Interviewer: One residue stands out on this target: an arginine on a helix, with a glutamate on a nearby strand. The target is a transcriptional repressor from a Myxococcales bacterium, and the binder is a nanobody. What are the starting sequences?

Target: MAKRSTRQKRAIEQVLHHARGPLSARQIQAKASELCGSLSLATVYRIVATGAEAGDLVTVHLEDNVTRYEDKNRKHHHHFLCEDCEEVIDIQLPCETLAHRLPEGYAVTRHEITLYGRCAECA

Starting nanobody: QVQLQESGGGLVAAGGSLRLSCAASGNVDIIAQMGWYRQAPGKERELVASIFRSGRAAYADSVKGRFTISRDNAKNTVYLAMASLKPEDTAVYYCAAKDFGGPPSRYLLEERVSYWGQGTQVTVSS

A model of the two together, with the target as the first chain:
């Protein structure tokens, strides 16, 4: 039978792979527990910290000061945070025109946009 | 696992007030939404009120303006302040909690409840 930590790691990886956006440790704990059974928050933190250190996960920080995690293979995108259920979803925004608002000779190398509100399920 | 413990039920005269408490213990970090359900004799269990960690509340129409739900996230406790009580408020009141695992909803839907308390009796005499 597989070691408990191996099953827990697989459950967390599966949850992050199928998520609609970056997840907090609390969200990971709840969702992964449905797959692997008992799972403490401390174990989640240990596994996601190891994954981030190994470069398999990326941390995401929004203005609510909650650290969230996503699979490193997720494409660049923007975020919507629901202030009630605390879910974050990846969104696409028409941001091609941002460079046109800069003085001549300026170049955009990166940008980050986050919208805050209530999702349709919580409204 | 999460355990929910209700307190504060009892007998009260019509027009009176009562305050229920529900303390959560165990893996409380996974709790996203809490609330109160009630079941009167011979009736289906119904939502009374629910509340997000944000403090945003939702109420059943039958209790709006008379009941107030609140929560103290630091104590992992939810409260139901019940005023202007009527005999039809007589029921067993159940604390309910939803974890972050399932889909979100404005109201704490019964099928989304992850954990139930044992219930506390509220009896409103006429």
């Amino acid at each position: 039978m597989a070691k408990r930590s191996t099953r827990q790691k697989r459950a967390i990886e599966q949850v992050l792979h199928h998520a609609r956006g970056p997840l907090s440790a609390r969200q990971i704990q709840a969702k992964a527990s449905e797959l692997c059974g008992s799972l403490s928050l401390a174990t989640v933190y240990r596994i996601v910290a190891t994954g981030a250190e190994a470069g398999d996960l990326v941390t995401v920080h929004l203005e609510d000061n909650v650290t969230r995690y996503e699979d490193k293979n997720r494409k660049h995108h923007h975020h919507f945070l629901c202030e009630d259920c605390e879910e974050v979803i990846d969104i696409q925004l028409p941001c091609e025109t941002l460079a046109h608002r800069l003085p001549e000779g300026y170049a955009v190398t990166r940008h980050e946009i986050t919208l805050y509100g209530r999702c349709a399920e919580c409204a | 696992q999460v355990q929910l413990q209700e307190s504060g039920g009892g007998l009260v005269a019509a027009g009176g007030s009562l305050r229920l408490s529900c303390a959560a213990s165990g893996n409380v970090d996974i709790i996203a939404q809490m609330g109160w359900y009630r079941q009167a004799p011979g009736k289906e269990r119904e939502l009374v009120a629910s509340i997000f960690r944000s403090g945003r509340a939702a109420y059943a129409d039958s209790v709006k303006g008379r009941f107030t739900i609140s929560r103290d996230n630091a104590k992992n406790t939810v409260y139901l302040a019940m005023a202007s009580l009527k005999p039809e408020d007589t029921a067993v009141y159940y604390c309910a909690a939803k974890d972050f695992g399932g889909p979100p909803s404005r109201y704490l839907l019964e099928e989304r409840v992850s954990y139930w308390g044992q219930g506390t009796q509220v009896t409103v005499s006429s």

Designer: Numbering runs straight along each chain. The arginine is the target's Arg26, and the strand glutamate is its Glu86. In the starting model, the binder's Asp29 in CDR1 forms a salt bridge with Arg26, while its Arg53 in CDR2 pairs with Glu86. Phe100 in CDR3 packs against both target residues. Further along, the binder's Phe52 and Arg56 cover a loop around the target's Asp84, Cys85 and Cys122. All the structures and outcomes here are computed, and no binding has been measured.

Interviewer: The first mutant carries two substitutions, phenylalanine 52 to tyrosine and phenylalanine 100 to tyrosine. How does it compare with the starting design?

Designer: It underperforms in silico, so the start remains the incumbent. Tyr52 still packs on the target's Asp84 and Cys85 but loses Cys122. Tyr100 swaps its packing on Glu86 for a hydrogen bond, while the binder's Arg53 loses its salt bridge to that same glutamate. The new polar contact probably doesn't repay the lost charge pair, though the two substitutions can't be judged separately.

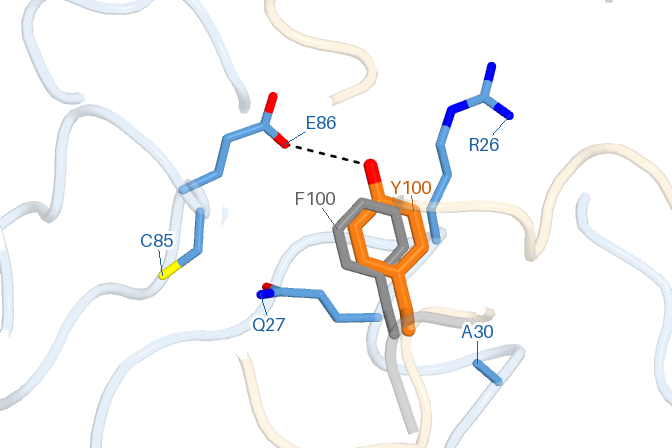
Phenylalanine 100 to tyrosine beside the target's Arg26, Gln27 and Glu86, with the old side chain gray, the new one orange and the target's residues blue. Dashes in these pictures mark polar contacts in a single prediction; some don't hold up in repeat predictions, and the text doesn't count them.

Interviewer: Next come three CDR3 substitutions together: glycine 101 to alanine, proline 103 to arginine and glutamate 110 to leucine. What happens?

Designer: This mutant outperforms the start in silico, and all three changes carry forward in the new incumbent. Gly101 only grazes the target's helix, whereas Ala101 packs on Ala30 and Glu34 and makes a backbone hydrogen bond to Lys31. Pro103 has no lasting contact; Arg103 forms a salt bridge with the target's Glu87, despite sitting near Arg20. The binder's Arg112 also picks up a salt bridge with Glu121. Position 110 touches nothing before or after. A likely reason is that added positive charge suits this acidic edge, but the three changes are not separated.

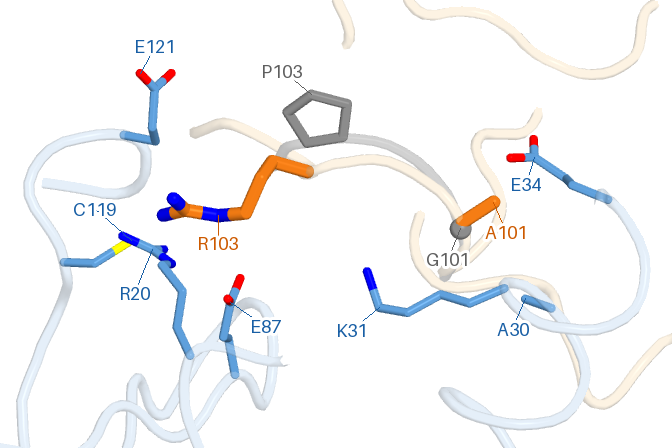
Glycine 101 to alanine and proline 103 to arginine, near the target's Ala30, Lys31, Glu34 and Glu87.

Interviewer: Now alanine 101 goes back to glycine, with serine 105 to threonine and arginine 112 to glutamate. Does the incumbent hold?

Designer: It holds, because this mutant is predicted to destabilize the complex by a wide margin. Gly101 returns to a glancing contact, Thr105 loses its packing on the target's Glu121, and Glu112 has no contact where Arg112 had a salt bridge. The binder's Arg103 also drops its salt bridge to Glu87. Putting a negative charge near Glu121 is a plausible cause, but the trio can't be untangled.

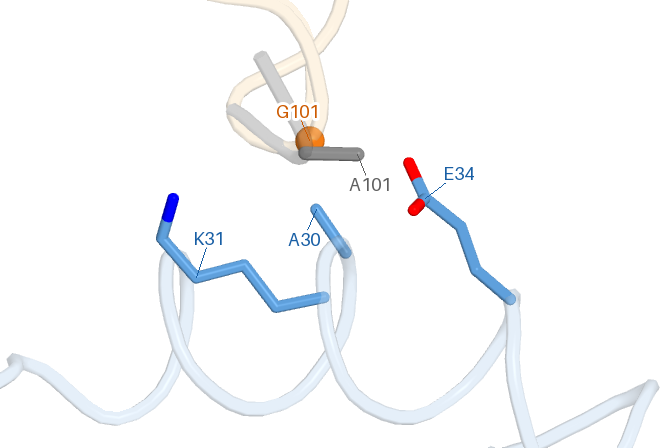
Alanine 101 to glycine, facing the target's Ala30, Lys31 and Glu34.

Interviewer: What about phenylalanine 100 to isoleucine, again with alanine 101 to glycine?

Designer: That pair underperforms badly in silico, and the incumbent stays. Ile100 still reaches the target's Arg26 and Gln27 but no longer packs on Glu86, and Gly101 gives up its contacts on the helix. In CDR1, Asp29 loses its backbone hydrogen bond to Arg26 and its packing on Leu41. Isoleucine is smaller than phenylalanine and has no aromatic ring, which may explain part of the drop.

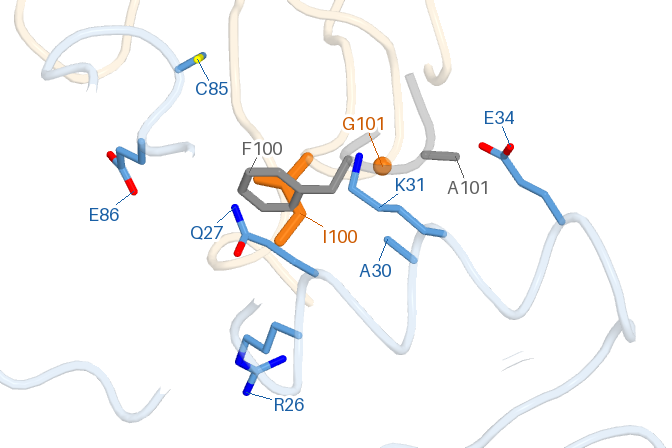
Phenylalanine 100 to isoleucine and alanine 101 to glycine, near the target's Arg26, Gln27, Ala30 and Glu86.

Interviewer: The next mutant pairs arginine 53 to asparagine with arginine 103 to tyrosine. Where does it land?

Designer: Far below the incumbent, which is unchanged. Asn53 keeps a hydrogen bond to the target's Glu86 but not the salt bridge. Tyr103 packs on Arg20 and Glu87, again without a salt bridge, and the binder's Asp29 loses its own with Arg26. Two positive charges have gone from a site rich in glutamates, which probably matters, though neither change is tested alone here.

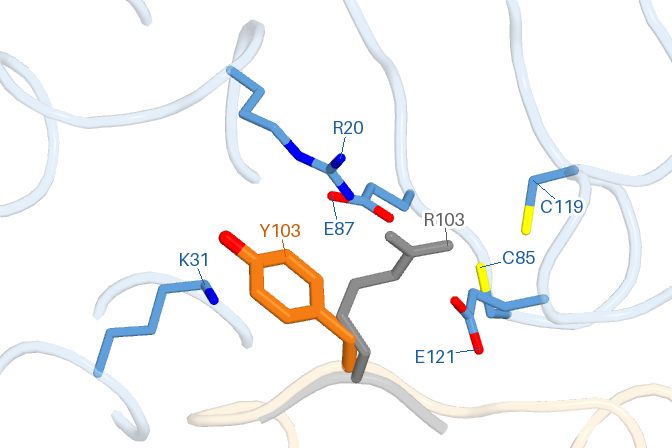
Arginine 103 to tyrosine, near the target's Arg20 and Glu87.

Interviewer: Then a single substitution in CDR2, serine 54 to asparagine. Better or worse?

Designer: Better: it is predicted to stabilize the complex, and Asn54 joins the incumbent. Ser54 has one hydrogen bond, to the target's Asp84. Asn54 keeps it and adds another to the backbone of Glu83. The longer, polar amide side chain seems to suit this loop, and since nothing else changes, the credit belongs to this position.

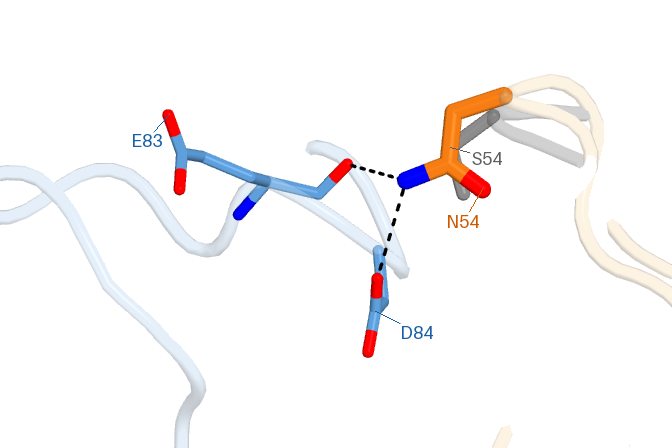
Serine 54 to asparagine, beside the target's Glu83 and Asp84.

Interviewer: On that new incumbent, aspartate 29 becomes threonine and phenylalanine 52 becomes lysine. What do the predictions say?

Designer: This mutant underperforms by a large margin, and the incumbent stays. Thr29 keeps the backbone hydrogen bond to the target's Arg26 and gains one to Gln29, but loses the salt bridge. Lys52 trades packing on the Asp84, Cys85 and Cys122 loop for a salt bridge with Glu86, while the binder's Arg53 loses its own there. Asn54 also drops its bonds to Glu83 and Asp84. Removing the negative charge opposite Arg26 is a likely part of the problem, but the pair can't be split.

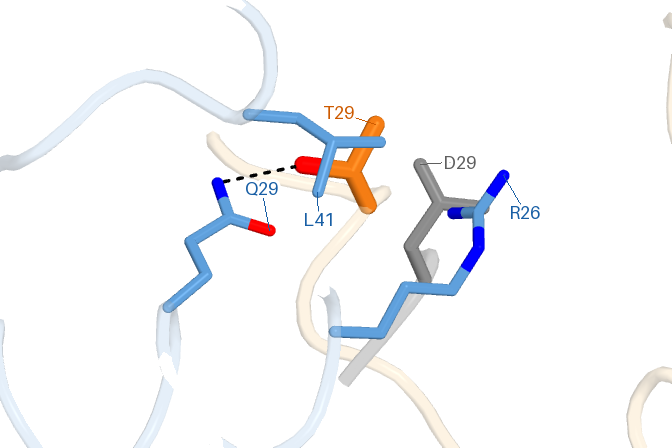
Aspartate 29 to threonine, facing the target's Arg26, Gln29 and Leu41.

Interviewer: Back to CDR3, with aspartate 99 to serine and proline 104 to isoleucine. Any change in standing?

Designer: Yes, this mutant outperforms the incumbent and replaces it, carrying both substitutions forward. The contacts don't explain why. Asp99 has no lasting contact and Ser99 merely grazes the target's Ala30. Ile104 packs on Cys85 just as Pro104 does, and the binder's Phe52 actually loses its packing on that cysteine.

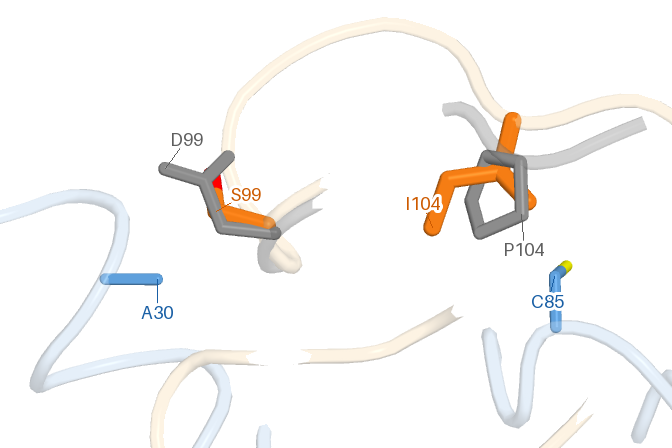
Aspartate 99 to serine and proline 104 to isoleucine, near the target's Ala30 and Cys85.

Interviewer: Now serine 105 to isoleucine, on its own. How does it do?

Designer: It underperforms in silico, so Ser105 stays. Ile105 still packs on the target's Glu121, but the binder's Arg112 loses its salt bridge to that glutamate. Phe100 gains a backbone hydrogen bond to Lys31, evidently not enough to compensate. A bulky, greasy side chain is probably a poor neighbor for a charge pair.

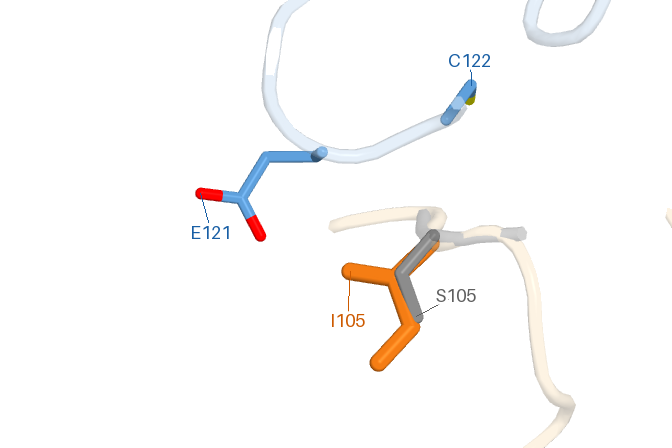
Serine 105 to isoleucine, near the target's Glu121 and Cys122.

Interviewer: And phenylalanine 100 to leucine together with serine 105 to glycine?

Designer: Worse than the incumbent, which stands. Leu100 packs on the target's Arg26 and Gln27 but not Glu86, and Gly105 hardly meets Glu121. The binder's Asp29 also loses its salt bridge to Arg26. Less side chain at both positions is a reasonable explanation, with the shares unknown.

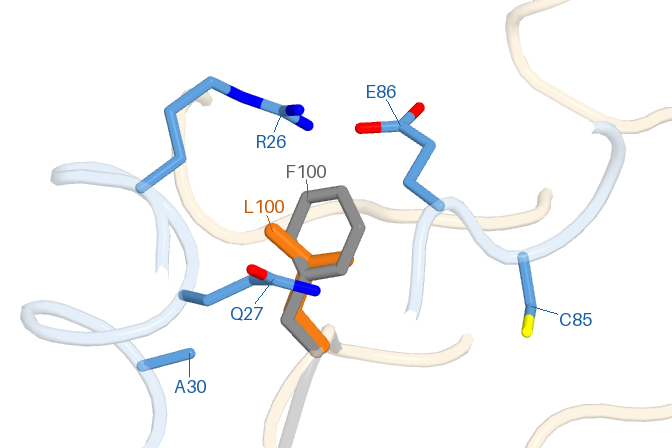
Phenylalanine 100 to leucine, near the target's Arg26, Gln27 and Glu86.

Interviewer: Arginine 53 to tryptophan comes next, alone. Does a large aromatic serve there?

Designer: No, it is predicted to destabilize the complex strongly, and Arg53 remains. Trp53 packs on the target's Glu86 and hydrogen-bonds to it, but has no charge to form a salt bridge. Nearby, Asn54 loses its hydrogen bonds to Glu83 and Asp84. The missing positive charge is the likeliest reason.

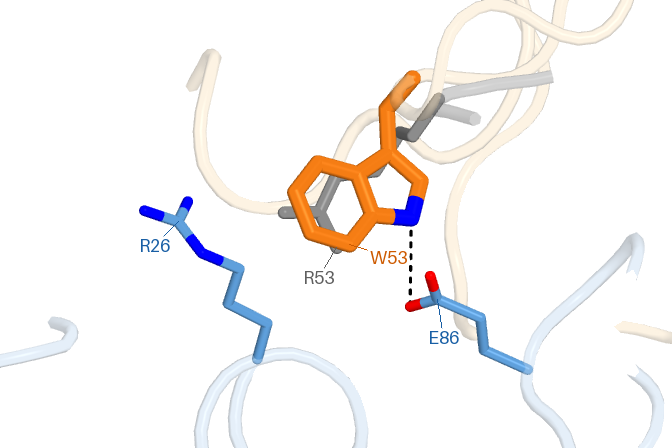
Arginine 53 to tryptophan, between the target's Arg26 and Glu86.

Interviewer: What of arginine 56 to tyrosine, serine 99 to alanine and arginine 112 to lysine, all at once?

Designer: This mutant falls far below the incumbent, which is kept. The modelled placement is too uncertain to read any new contacts. In the incumbent, Arg56 has a salt bridge with the target's Asp84 and a hydrogen bond to the backbone of Cys122, while Arg112 pairs with Glu121. Losing the charge at 56 may hurt, but the predictions can't assign blame.

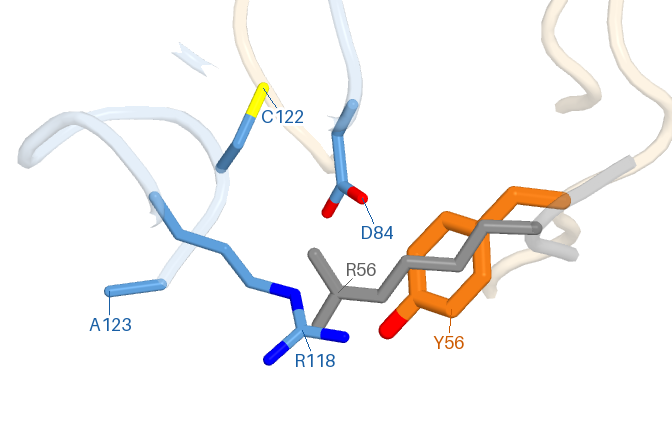
Arginine 56 to tyrosine, near the target's Asp84, Arg118 and Cys122.

Interviewer: Phenylalanine 100 to leucine returns, this time by itself. What does isolating it show?

Designer: It underperforms on its own, and the incumbent keeps Phe100. Leu100 again misses the target's Glu86, and the binder's Arg53 stops packing there too. Ala101 gains a backbone hydrogen bond to Lys31, without rescuing the result. The smaller, non-aromatic side chain probably fills this spot less well.

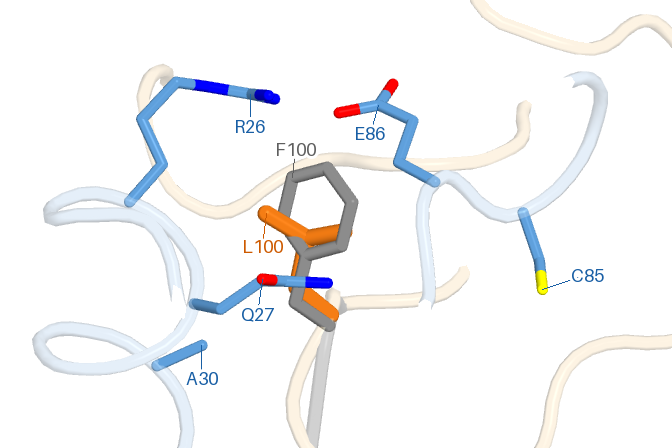
Phenylalanine 100 to leucine as a single substitution, near the target's Arg26, Gln27 and Glu86.

Interviewer: Then three in CDR3: alanine 101 to glycine, arginine 103 to proline and isoleucine 104 to proline. The result?

Designer: Much worse in silico, with no change of incumbent. There, Arg103 forms a salt bridge with the target's Glu121, and Pro103 has no steady contact. Pro104 keeps Cys85 and adds Glu87 and Glu121, yet the binder's Ser105 and Arg112 both lose Glu121. The lost charge pairs are a likely cause, though the three changes arrive together.

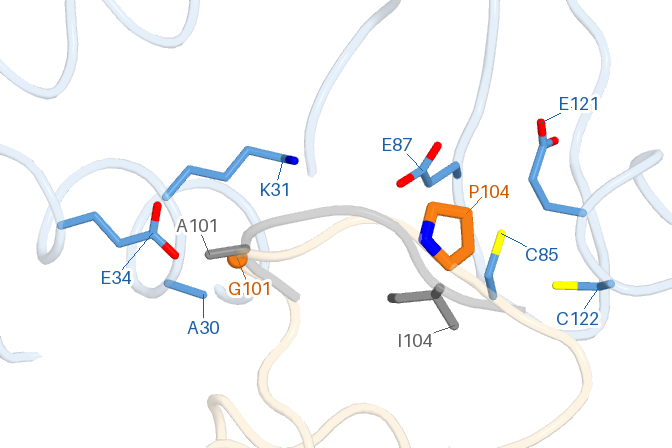
Alanine 101 to glycine and isoleucine 104 to proline, near the target's Ala30, Glu34, Cys85 and Glu121.

Interviewer: And arginine 53 to lysine with isoleucine 104 to phenylalanine?

Designer: This mutant also underperforms, and the incumbent stands. Lys53 keeps the positive charge near the target's Arg26 but loses its contacts with Glu86. Phe104 packs on Cys85 as Ile104 does, while the binder's Ser105 loses Glu121. Charge alone seems not to be enough at 53, although the change at 104 clouds that reading.

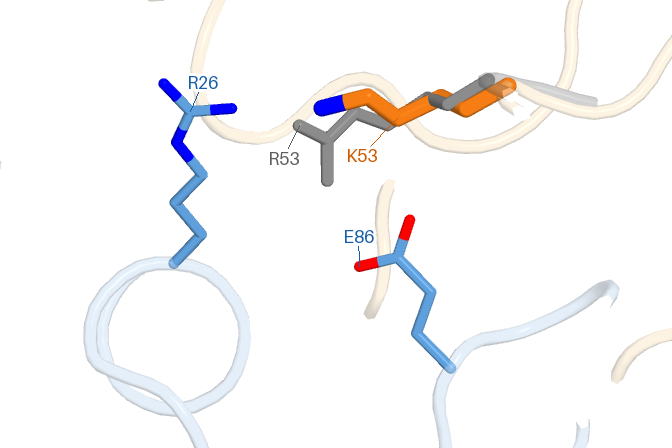
Arginine 53 to lysine, near the target's Arg26 and Glu86.

Interviewer: So which design finishes on top?

Designer: The one with Ala101, Arg103, Leu110, Asn54, Ser99 and Ile104, which is predicted to be far better than the start.

Final nanobody: QVQLQESGGGLVAAGGSLRLSCAASGNVDIIAQMGWYRQAPGKERELVASIFRNGRAAYADSVKGRFTISRDNAKNTVYLAMASLKPEDTAVYYCAAKSFAGRISRYLLLERVSYWGQGTQVTVSS

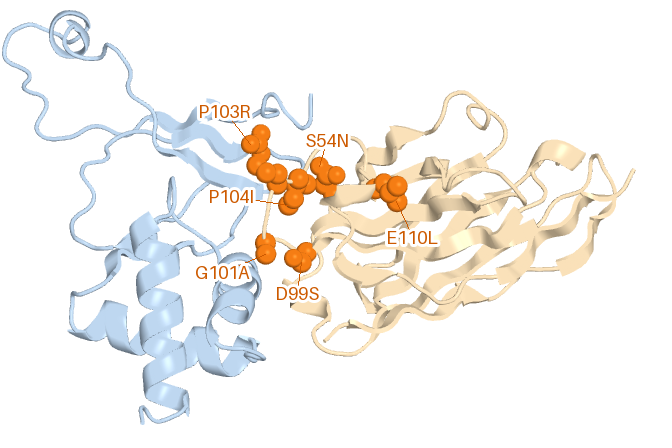
The whole final complex, with the target pale blue, the binder pale orange and the side chains that differ from the start shown as orange spheres.

Interviewer: What, then, does this target want from a binder?

Designer: The predictions favor matched charges around an aromatic anchor. At 100, phenylalanine beats leucine in a clean test, and tyrosine and isoleucine also fail in combinations. At 53, arginine suits Glu86: tryptophan fails alone, asparagine and lysine in company. Asparagine at 54 is the clearest improvement, reaching Glu83 and Asp84.

Aspartate at 29 fits Arg26, and phenylalanine at 52 fits the cysteine loop, though their replacements are only tried alongside other changes. The same caution covers arginine at 56, 103 and 112, which face acidic residues, and alanine at 101, which is favored over glycine in every mixed comparison. At 105, small, polar serine is preferred: isoleucine fails alone, threonine and glycine in mixtures. Serine 99 and isoleucine 104 help as a pair, for reasons the contacts don't show, and leucine 110 has no visible role.

What to avoid, then, is giving up positive charge opposite the target's glutamates, shrinking the aromatic at 100, or crowding Glu121 with a greasy side chain.